Scientist: Let's begin with how the starting design sits. The target is a glycosyltransferase family 2 protein from Mycoplasmopsis bovigenitalium, perhaps one domain of it.
Target sequence: MHKFAILIPARNESSVIANLIKSLKCQNYPSDLFDIYVIADNCTDNTKEIADQQGAIVIERNDAQNIGKGYTLDYAIKHINQLRRGGGSYLIH
Starting binder sequence: MEAVIVPFVGEDILSVTYTPKKGKPPEASVELRGPLKKKAKKEEKKLEKEAKKIAKETKGDPSKLFSRTAKALEKYPIEDLFKKNQ

Computed backbone of the complex, before any changes:
């Protein structure tokens, strides 16, 4: 079995993010083998706070110049790699 | 709202992306980035086909979508594919 990161790029998604995290936690997969990351991308609402309250790992990004999923994913992966430094069985490039 | 699954596979990054569509199953795409990409194009395409099937069968239900995707990734272990293509 592999450990997975579920990455949710979210910009001002406060109305839906709690239900998504709850649904992800109800998956038929070992909960210790996946982490839920919410990337609060240029948010102006309380998306970050709600995601944190639901138990997701929140990565905040504020970069008005590098907009798009590619930049958000790259930012999140670098941040996750720093968090997992010295611990994981896999490396994120 | 989009969601990306990233299994950690050595130096490579495999992402499975589900993009919601109004009134339709989510779009599914698979991208492999890193040293395995050129050696595993066939397997990348197979996994993308499977992800599209999962999106249709689950209708994008988050409680089923990602667990089905994780189980499919176990069926197509990227590390073994790298060894198999040597």
């Amino acid at each position: 079995m592999h450990k997975f990161a579920i990455l949710i790029p979210a910009r001002n998604e406060s109305s839906v993010i709690a239900n998504l995290i709850k649904s992800l936690k109800c998956q038929n997969y070992p909960s210790d083998l996946f982490d839920i990351y919410v990337i609060a991308d240029n948010c102006t609402d309380n998306t970050k706070e709600i995601a944190d309250q639901q138990g997701a790992i929140v990565i905040e990004r504020n970069d008005a110049q590098n907009i798009g999923k590619g930049y958000t994913l790259d930012y999140a992966i670098k941040h996750i790699n720093q968090l997992r430094r010295g611990g994981g069985s896999y490396l994120i490039h | 709202m989009e969601a990306v699954i990233v299994p950690f596979v050595g130096e490579d990054i495999l992402s499975v992306t589900y993009t919601p569509k109004k009134g339709k199953p989510p779009e599914a795409s698979v991208e492999l980035r890193g040293p395995l990409k050129k050696k595993a194009k066939k397997e990348e395409k197979k996994l993308e086909k499977e992800a599209k099937k999962i999106a249709k069968e689950t209708k994008g239900d988050p409680s089923k979508l990602f667990s089905r995707t994780a189980k499919a990734l176990e069926k197509y272990p990227i590390e073994d594919l790298f060894k198999k293509n040597q």

Colleague: The binder is an 86-residue miniprotein that lies against the target in two pieces. Its first strand runs beside a target strand, where binder V4 and V6 make backbone hydrogen bonds to target L7 and A5. Its second helix covers a greasy patch, with binder F66 against target I6 and L24. At the edges, binder E2 pairs with target K69 and binder R33 with target D74. Every verdict on binding here comes from a computed interface score, and the structures are computed too, not measured.

Scientist: The first trial has four edits: E2K in the opening loop, I5K in the first strand, and A70N and E74Q in the second helix. Are they predicted to improve complementarity at the interface with the target?

Colleague: No, predicted binding worsens, by a large margin. In the reference, E2 pairs with target K69, I5 and A70 touch target F4, and E74 hydrogen-bonds to target Y29. With the edits, the model no longer places the binder reliably, so there are no new contacts to compare. Lysine at position 2 would set like charges together beside K69, which may contribute, but the four edits can't be separated. The reference stays as it was.

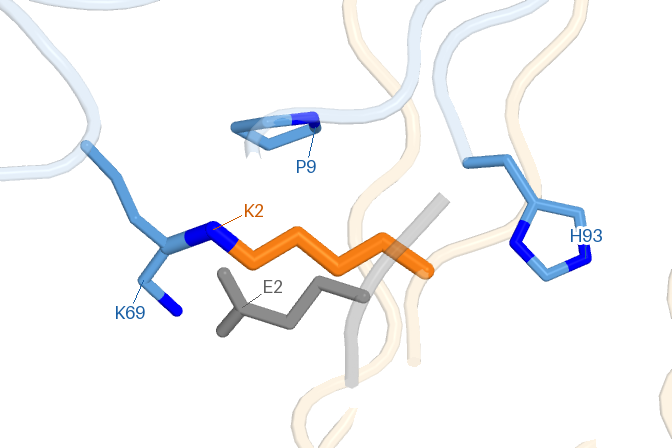
Close-up of E2K, with the old side chain in gray, the new one in orange and target residues P9, K69 and H93 in blue. Dashes in these pictures mark polar contacts in a single prediction; the text goes by what most predictions agree on, which may be fewer bonds.

Scientist: Next come P7E in the first strand and I13V in the second. For my report I need a short answer: what is their expected effect on binding?

Colleague: Expected to enhance it. P7 rests on target F4; E7 keeps that contact and adds a hydrogen bond to target H2. V13 still touches target I77, as I13 does. My inference is that glutamate offers H2 a polar partner that proline lacks, though the trial can't say which edit matters. Both are carried into the reference.

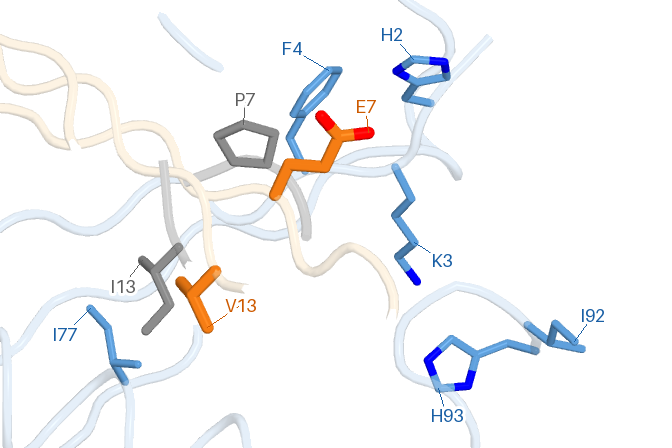
Close-up of P7E and I13V, with target residues H2, K3, F4, I77, I92 and H93 drawn.

Scientist: Now E7H and F8L in the first strand, E74I in the second helix and E79R in the third. I'm curious whether this set is predicted to leave the target bound more firmly than the reference does.

Colleague: No, less firmly. H7 gives up target H2 for a hydrogen bond to target H93. L8 keeps target R84 but loses I80 and N81, which F8 reaches. I74 still touches H2, while R79 touches it without the hydrogen bond E79 makes. The smaller side chain at position 8 may leave that patch thinly covered, but four edits share the result. The reference is unchanged.

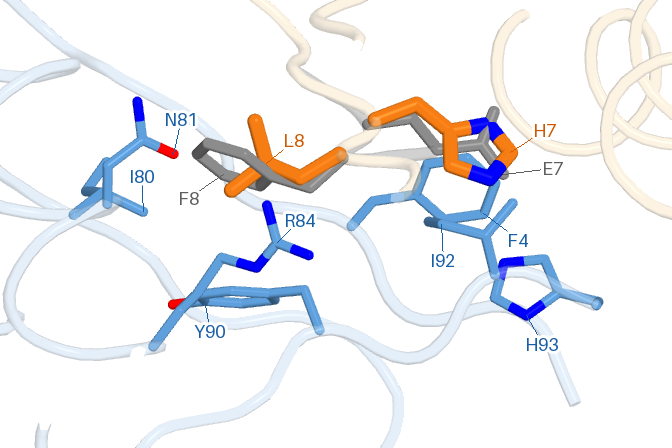
Close-up of F8L and E7H, with target residues F4, I80, N81, R84, Y90, I92 and H93 drawn.

Scientist: Then V4L and F8I, both in the first strand. Are they likely to make the binder stickier toward the target?

Colleague: No, it's predicted to be less sticky. L4 keeps V4's backbone hydrogen bond to target L7 and its contact with target L73. I8 holds on to target R84 but not I80 or N81, and nearby binder G10 loses its backbone hydrogen bond to R84. Again, a side chain without phenylalanine's broad ring may cover less here, though V4L could share the blame. The reference stays.

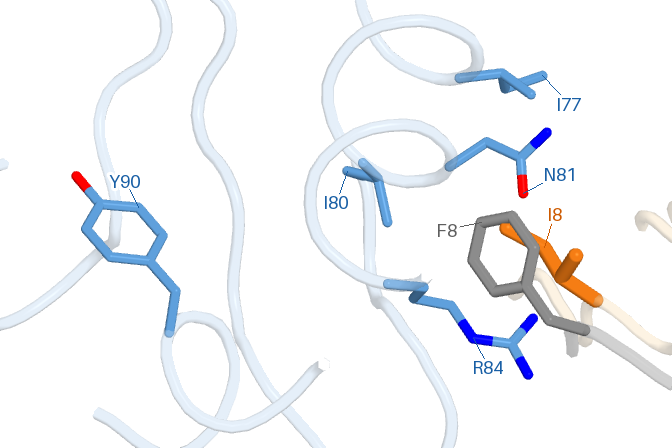
Close-up of F8I, with target residues I77, I80, N81, R84 and Y90 drawn.

Scientist: E2Q comes alone, in the opening loop. Tighter or looser predicted binding?

Colleague: Neither, really. E2 forms a salt bridge with target K69; Q2 still touches K69 but has no charge to pair with it. As this is a single edit, it suggests that the salt bridge adds little to the prediction. The reference keeps E2.

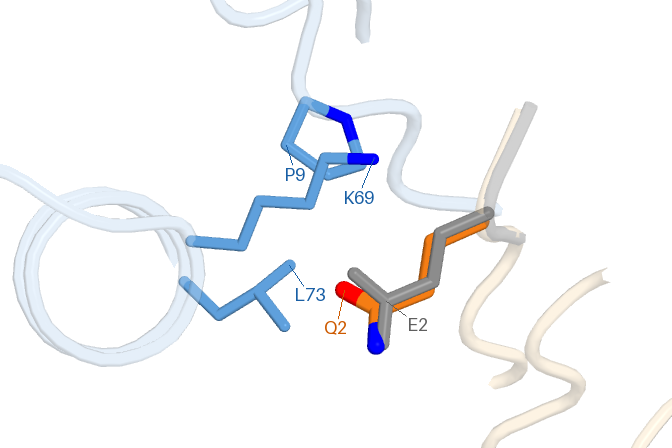
Close-up of E2Q, with target residues P9, K69 and L73 drawn.

Scientist: Consider S67T and L73T, both in the second helix. Are they predicted to raise, lower or preserve binding to the target?

Colleague: To preserve it. S67 makes a backbone hydrogen bond to target Q27. T67 keeps that, and its side chain adds hydrogen bonds to Q27 and to the backbone of target N28. T73 still touches target F4, as L73 does. The contacts don't explain why the added bonds bring no predicted gain. The reference is unchanged.

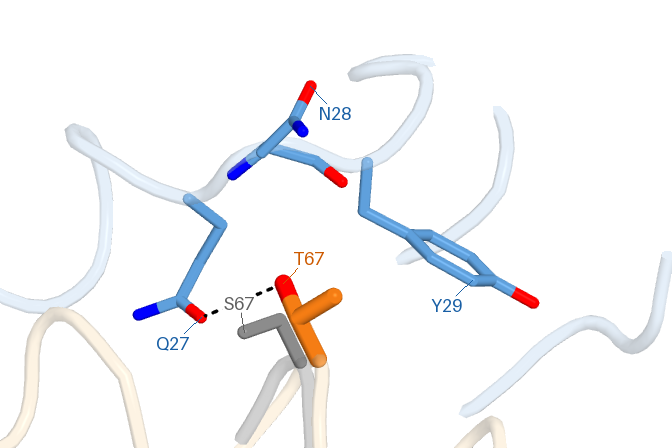
Close-up of S67T, with target residues Q27, N28 and Y29 drawn.

Scientist: The next four edits are V4W and F8Y in the first strand, R33V in the third and F66W in the second helix. Is complementarity at the interface predicted to improve?

Colleague: No, predicted binding worsens, and by a lot. The model loses a dependable placement, so only the old contacts can be described: V4 against target L73, F8 against target I80, N81 and R84, R33 paired with target D74, and F66 among target F4, I6, Q27, Y29 and F34. Two tryptophans, each bulkier than what it replaces, may crowd the interface, but no single edit can be blamed. The reference stays.

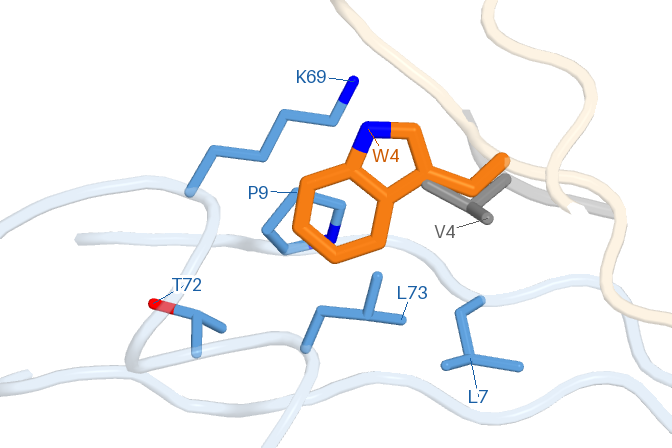
Close-up of V4W, with target residues L7, P9, K69, T72 and L73 drawn.

Scientist: Now E2D in the loop, E7L in the first strand, and A70R and L73Y in the second helix. What is the expected effect on binding, in short?

Colleague: Expected to have almost none. D2 keeps the salt bridge with target K69 and also touches target P9. L7 loses target H2, gains K3 and stays on F4. R70 keeps A70's contacts with target F4 and Y29, and Y73 still meets F4. Elsewhere, binder F8 gains a backbone hydrogen bond to K3 while binder G10 loses its one to R84. Gains and losses may simply cancel. The reference is unchanged.

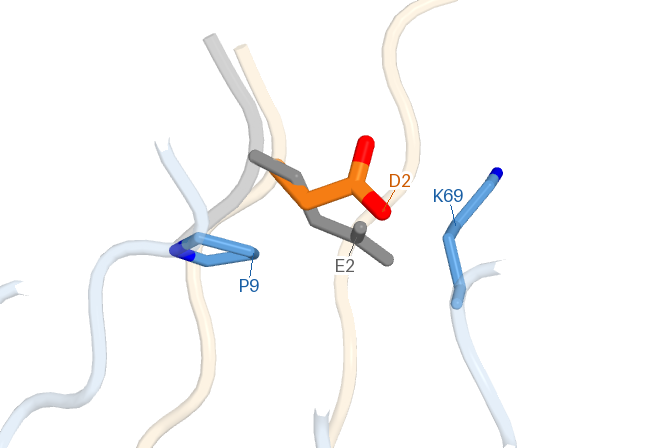
Close-up of E2D, with target residues P9 and K69 drawn.

Scientist: Then E2M in the loop with A70R in the second helix. Is the target predicted to be bound more firmly than by the reference?

Colleague: No, about as firmly. M2 swaps the salt bridge for plain contact with target K69 and P9, and R70 touches the same target F4 and Y29 as A70. Target Q27 loses a hydrogen bond from binder S67's backbone but gains one from binder S63. An uncharged residue at position 2 again seems tolerable. The reference stays.

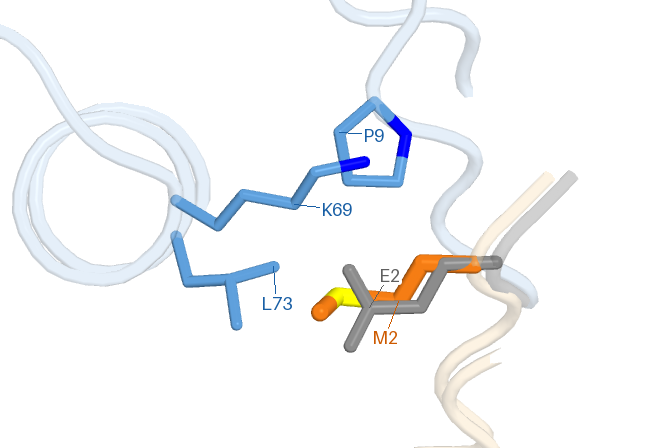
Close-up of E2M, with target residues P9, K69 and L73 drawn.

Scientist: E11D, in a loop after the first strand, comes with F66M in the second helix. Likely to be stickier?

Colleague: Yes, that's the prediction. E11 has no lasting contact with the target, whereas D11 forms a salt bridge with target R85. M66 keeps all of F66's neighbors, target F4, I6, Q27, Y29 and F34, and adds a backbone hydrogen bond to Q27. Binder S67 and E79 each lose a hydrogen bond, to Q27 and H2. The new pairing of opposite charges is a likely contributor, but F66M may matter as much. Both edits join the reference.

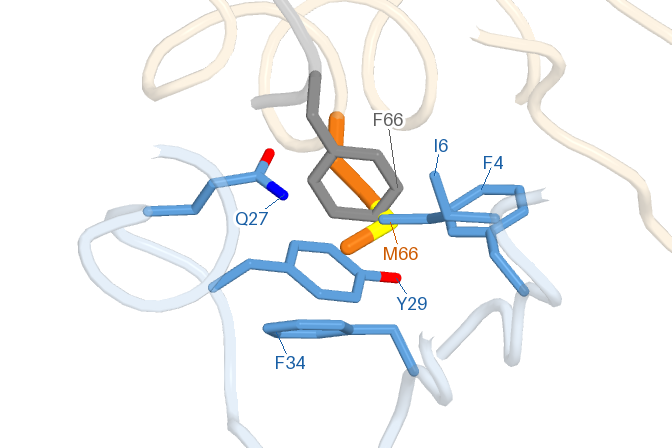
Close-up of F66M, with target residues F4, I6, Q27, Y29 and F34 drawn.

Scientist: Next are A3I, V4A and E7K in the first strand, with S63A in the second helix. Tighter or looser, by the prediction?

Colleague: Tighter. A3 has only a faint contact with target L7, while I3 settles against target I6 and L24. A4 keeps V4's backbone hydrogen bond to L7 and its contact with L73. K7 drops target H2 but stays on F4, and A63 rests on target Q27. Binder P62 loses touch with target S23 and L24. More greasy surface at position 3 is a plausible reason, though the edits aren't separated. All four enter the reference.

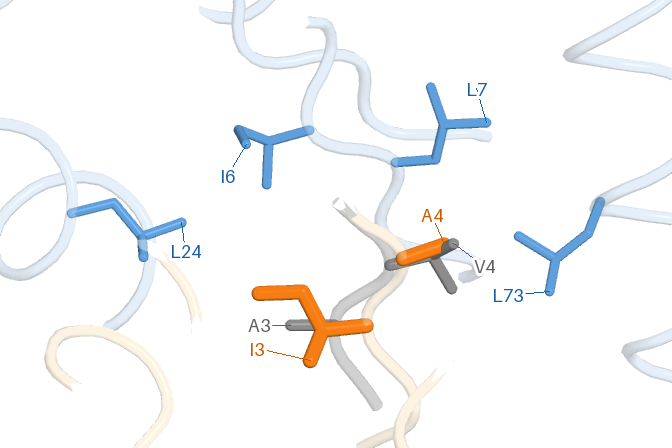
Close-up of V4A and A3I, with target residues I6, L7, L24 and L73 drawn.

Scientist: Consider A70R by itself, in the second helix. Is it predicted to raise, lower or preserve binding?

Colleague: To raise it. A70 touches target F4 and Y29; R70 keeps F4, leaves Y29 and reaches L33 and F34. Binder I5 also comes against F34, and binder F8 gains a backbone hydrogen bond to target K3. Arginine's longer side chain can cover more surface, which is my best inference. The same edit made no clear difference in company on the earlier reference, so its value may depend on its surroundings. R70 is now in the reference.

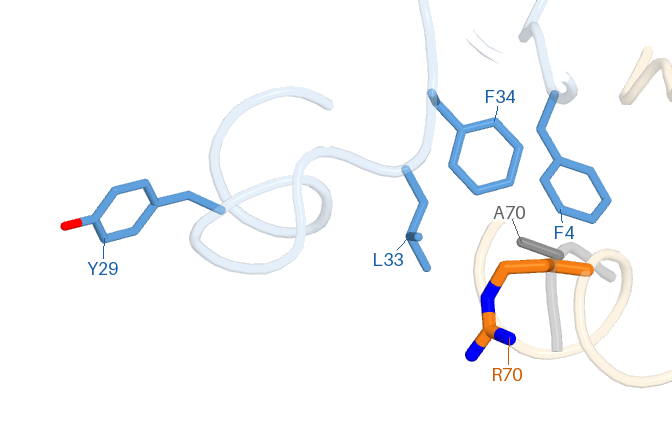
Close-up of A70R, with target residues F4, Y29, L33 and F34 drawn.

Scientist: Four more edits: M1F at the start of the chain, K7H in the first strand, D11N in the loop and S67D in the second helix. Is complementarity predicted to improve?

Colleague: No, predicted binding worsens. F1 keeps target I8, E13, I17 and L20 and adds V16. H7 gains target H2 and a hydrogen bond to the backbone of K3. But N11 has only a faint contact with target R85, and D67 only a faint one with Q27, where D11 has a salt bridge and S67 a firmer contact. Losing the charge that pairs with R85 may matter, though the edits are entangled. The reference stays.

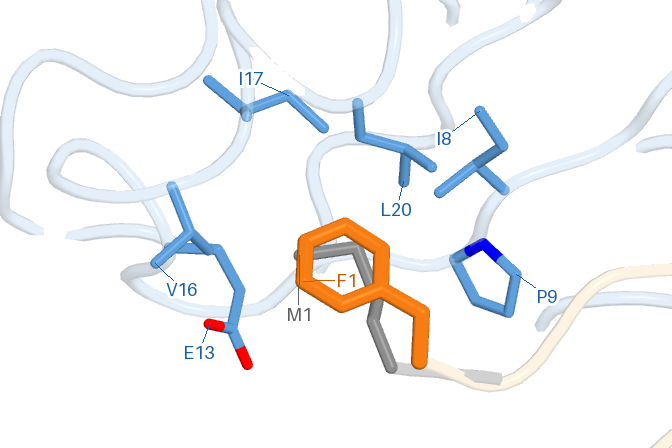
Close-up of M1F, with target residues I8, P9, E13, V16, I17 and L20 drawn.

Scientist: Now V6F and F8W in the first strand, V13L in the second and S67Y in the second helix. The expected effect on binding, briefly?

Colleague: Expected to diminish it. Yet the edited residues keep their contacts: F6 adds target I77, W8 adds target K3, L13 stays on I77 and Y67 on Q27. The losses are nearby, where binder M1 leaves target I17, A4 leaves L73 and I5 leaves F34. Added bulk may push neighbors out of place, but the contacts don't settle it. The reference is unchanged.

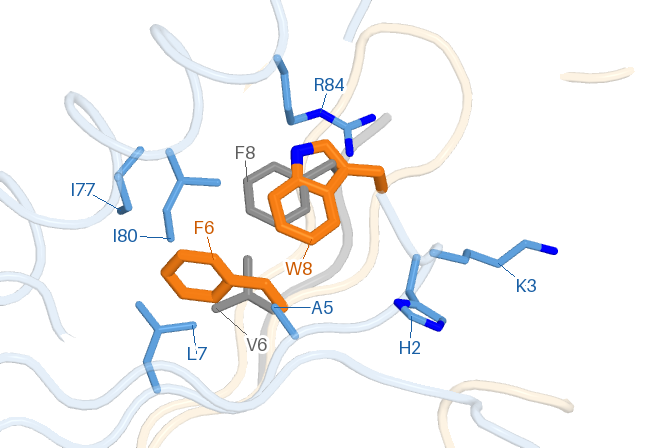
Close-up of F8W and V6F, with target residues H2, K3, A5, L7, I77, I80 and R84 drawn.

Scientist: L73K stands alone, in the second helix. Is it predicted to hold the target more firmly than the reference does?

Colleague: No, less firmly. K73 still touches target F4, as L73 does, but binder I5 loses F34, A63 loses Q27 and M66 loses N28. A charged side chain probably suits the greasy ring of F4 less well than leucine does. The reference keeps L73.

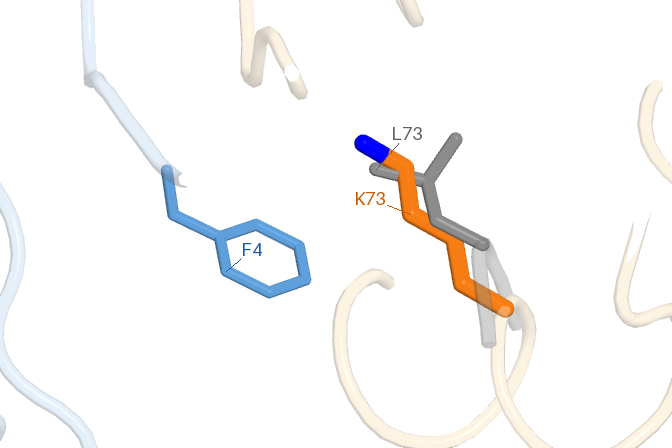
Close-up of L73K, with target residue F4 drawn.

Scientist: A63N and S67Q, both in the second helix: likely stickier?

Colleague: Likely less sticky, by the prediction. N63 stays on target Q27 and gains a hydrogen bond to target S23, and Q67 gains one to Q27. Meanwhile binder I5 loses target I6 and F34, and D11 loses its salt bridge with R85. The new polar bonds may not repay those losses. The reference stays.

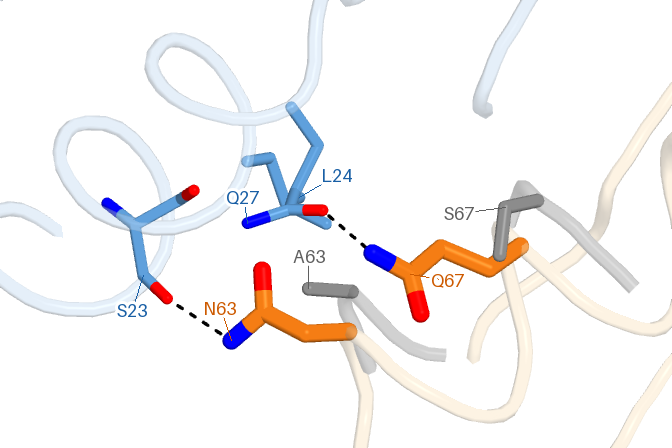
Close-up of A63N and S67Q, with target residues S23, L24 and Q27 drawn.

Scientist: Then A4L in the first strand with D11I in the loop. Tighter or looser predicted binding?

Colleague: Looser. L4 keeps A4's backbone hydrogen bond to target L7 and its contact with L73, and adds P9. I11 still touches target R85 but can't form the salt bridge, having no charge, and that may be the cost. A4L isn't cleared, though. The reference is unchanged.

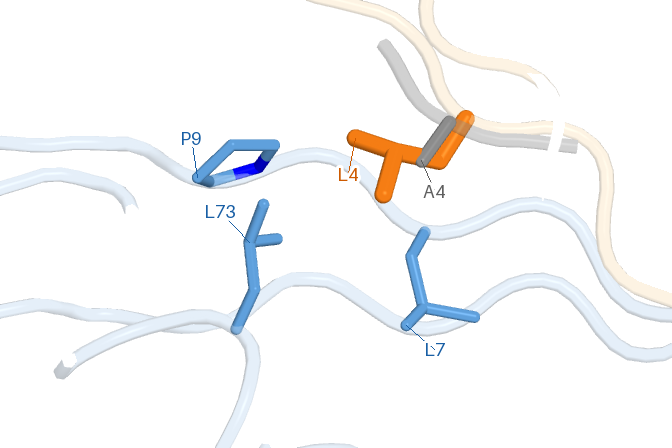
Close-up of A4L, with target residues L7, P9 and L73 drawn.

Scientist: Consider A28P in the third strand and S67L in the second helix. Is binding predicted to rise, fall or hold?

Colleague: To hold. Neither A28 nor P28 has a lasting contact with the target. L67 only grazes target Q27, which S67 touches more firmly, while binder T17 gains target L73. The weaker contact at Q27 seems to cost little. The reference stays.

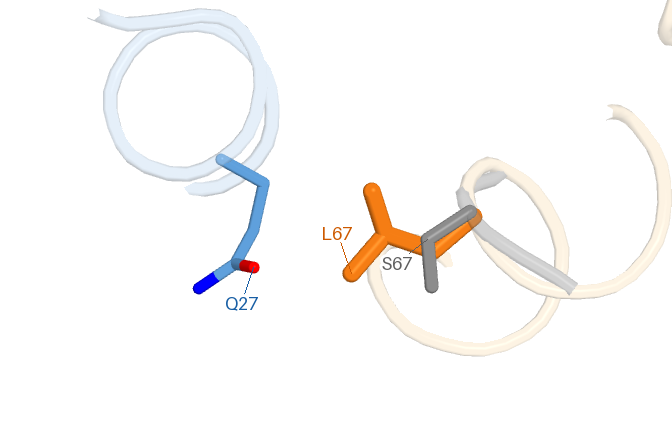
Close-up of S67L, with target residue Q27 drawn.

Scientist: So which design is the overall best?

Colleague: The reference as it has stood since A70R, with a predicted gain over the starting design that is large. It differs by A3I, V4A, P7K, E11D, I13V, S63A, F66M and A70R.
Final binder sequence: MEIAIVKFVGDDVLSVTYTPKKGKPPEASVELRGPLKKKAKKEEKKLEKEAKKIAKETKGDPAKLMSRTRKALEKYPIEDLFKKNQ

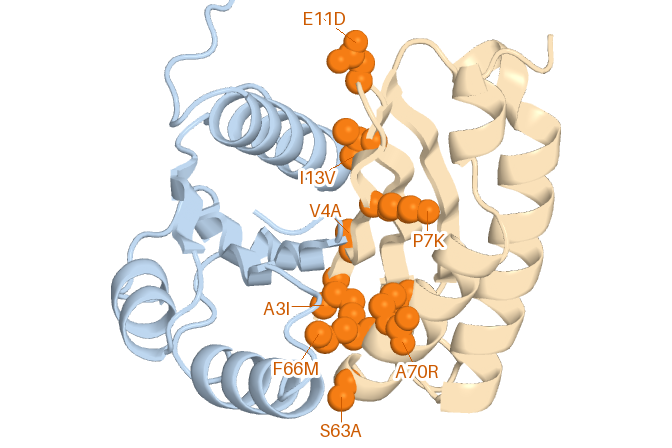
The whole final complex, with the target in pale blue, the binder in pale orange and the side chains that differ from the start as orange spheres.

Scientist: What does this target want from a binder, then?

Colleague: The predictions favor a first strand that keeps its backbone pairing with target A5 and L7, with a small residue at position 4 and a greasy one at position 3. Phenylalanine suits position 8, beside target I80 and R84: leucine, isoleucine, tyrosine and tryptophan all appear in weaker sets, though never alone.

Across the helix, methionine at 66 fits the greasy patch around target I6, L24 and F34. Arginine at 70 has the clearest support, since it gains on its own in the later reference. Position 73, against target F4, is best left uncharged; lysine there loses on its own, while threonine and tyrosine hold level in mixed sets.

For charge, aspartate at 11 opposite target R85 is favored, and both of its replacements sit in weaker sets. Arginine at 33 pairs with target D74 and is worth keeping, though its removal is tested only among other edits. Position 2 is forgiving, since losing its salt bridge with K69 costs little, but lysine there is a risk.

What to avoid is extra bulk in the first strand, and new polar bonds near target Q27 bought at the expense of contacts elsewhere. Both cautions rest on combined edits, so they are leanings rather than rules.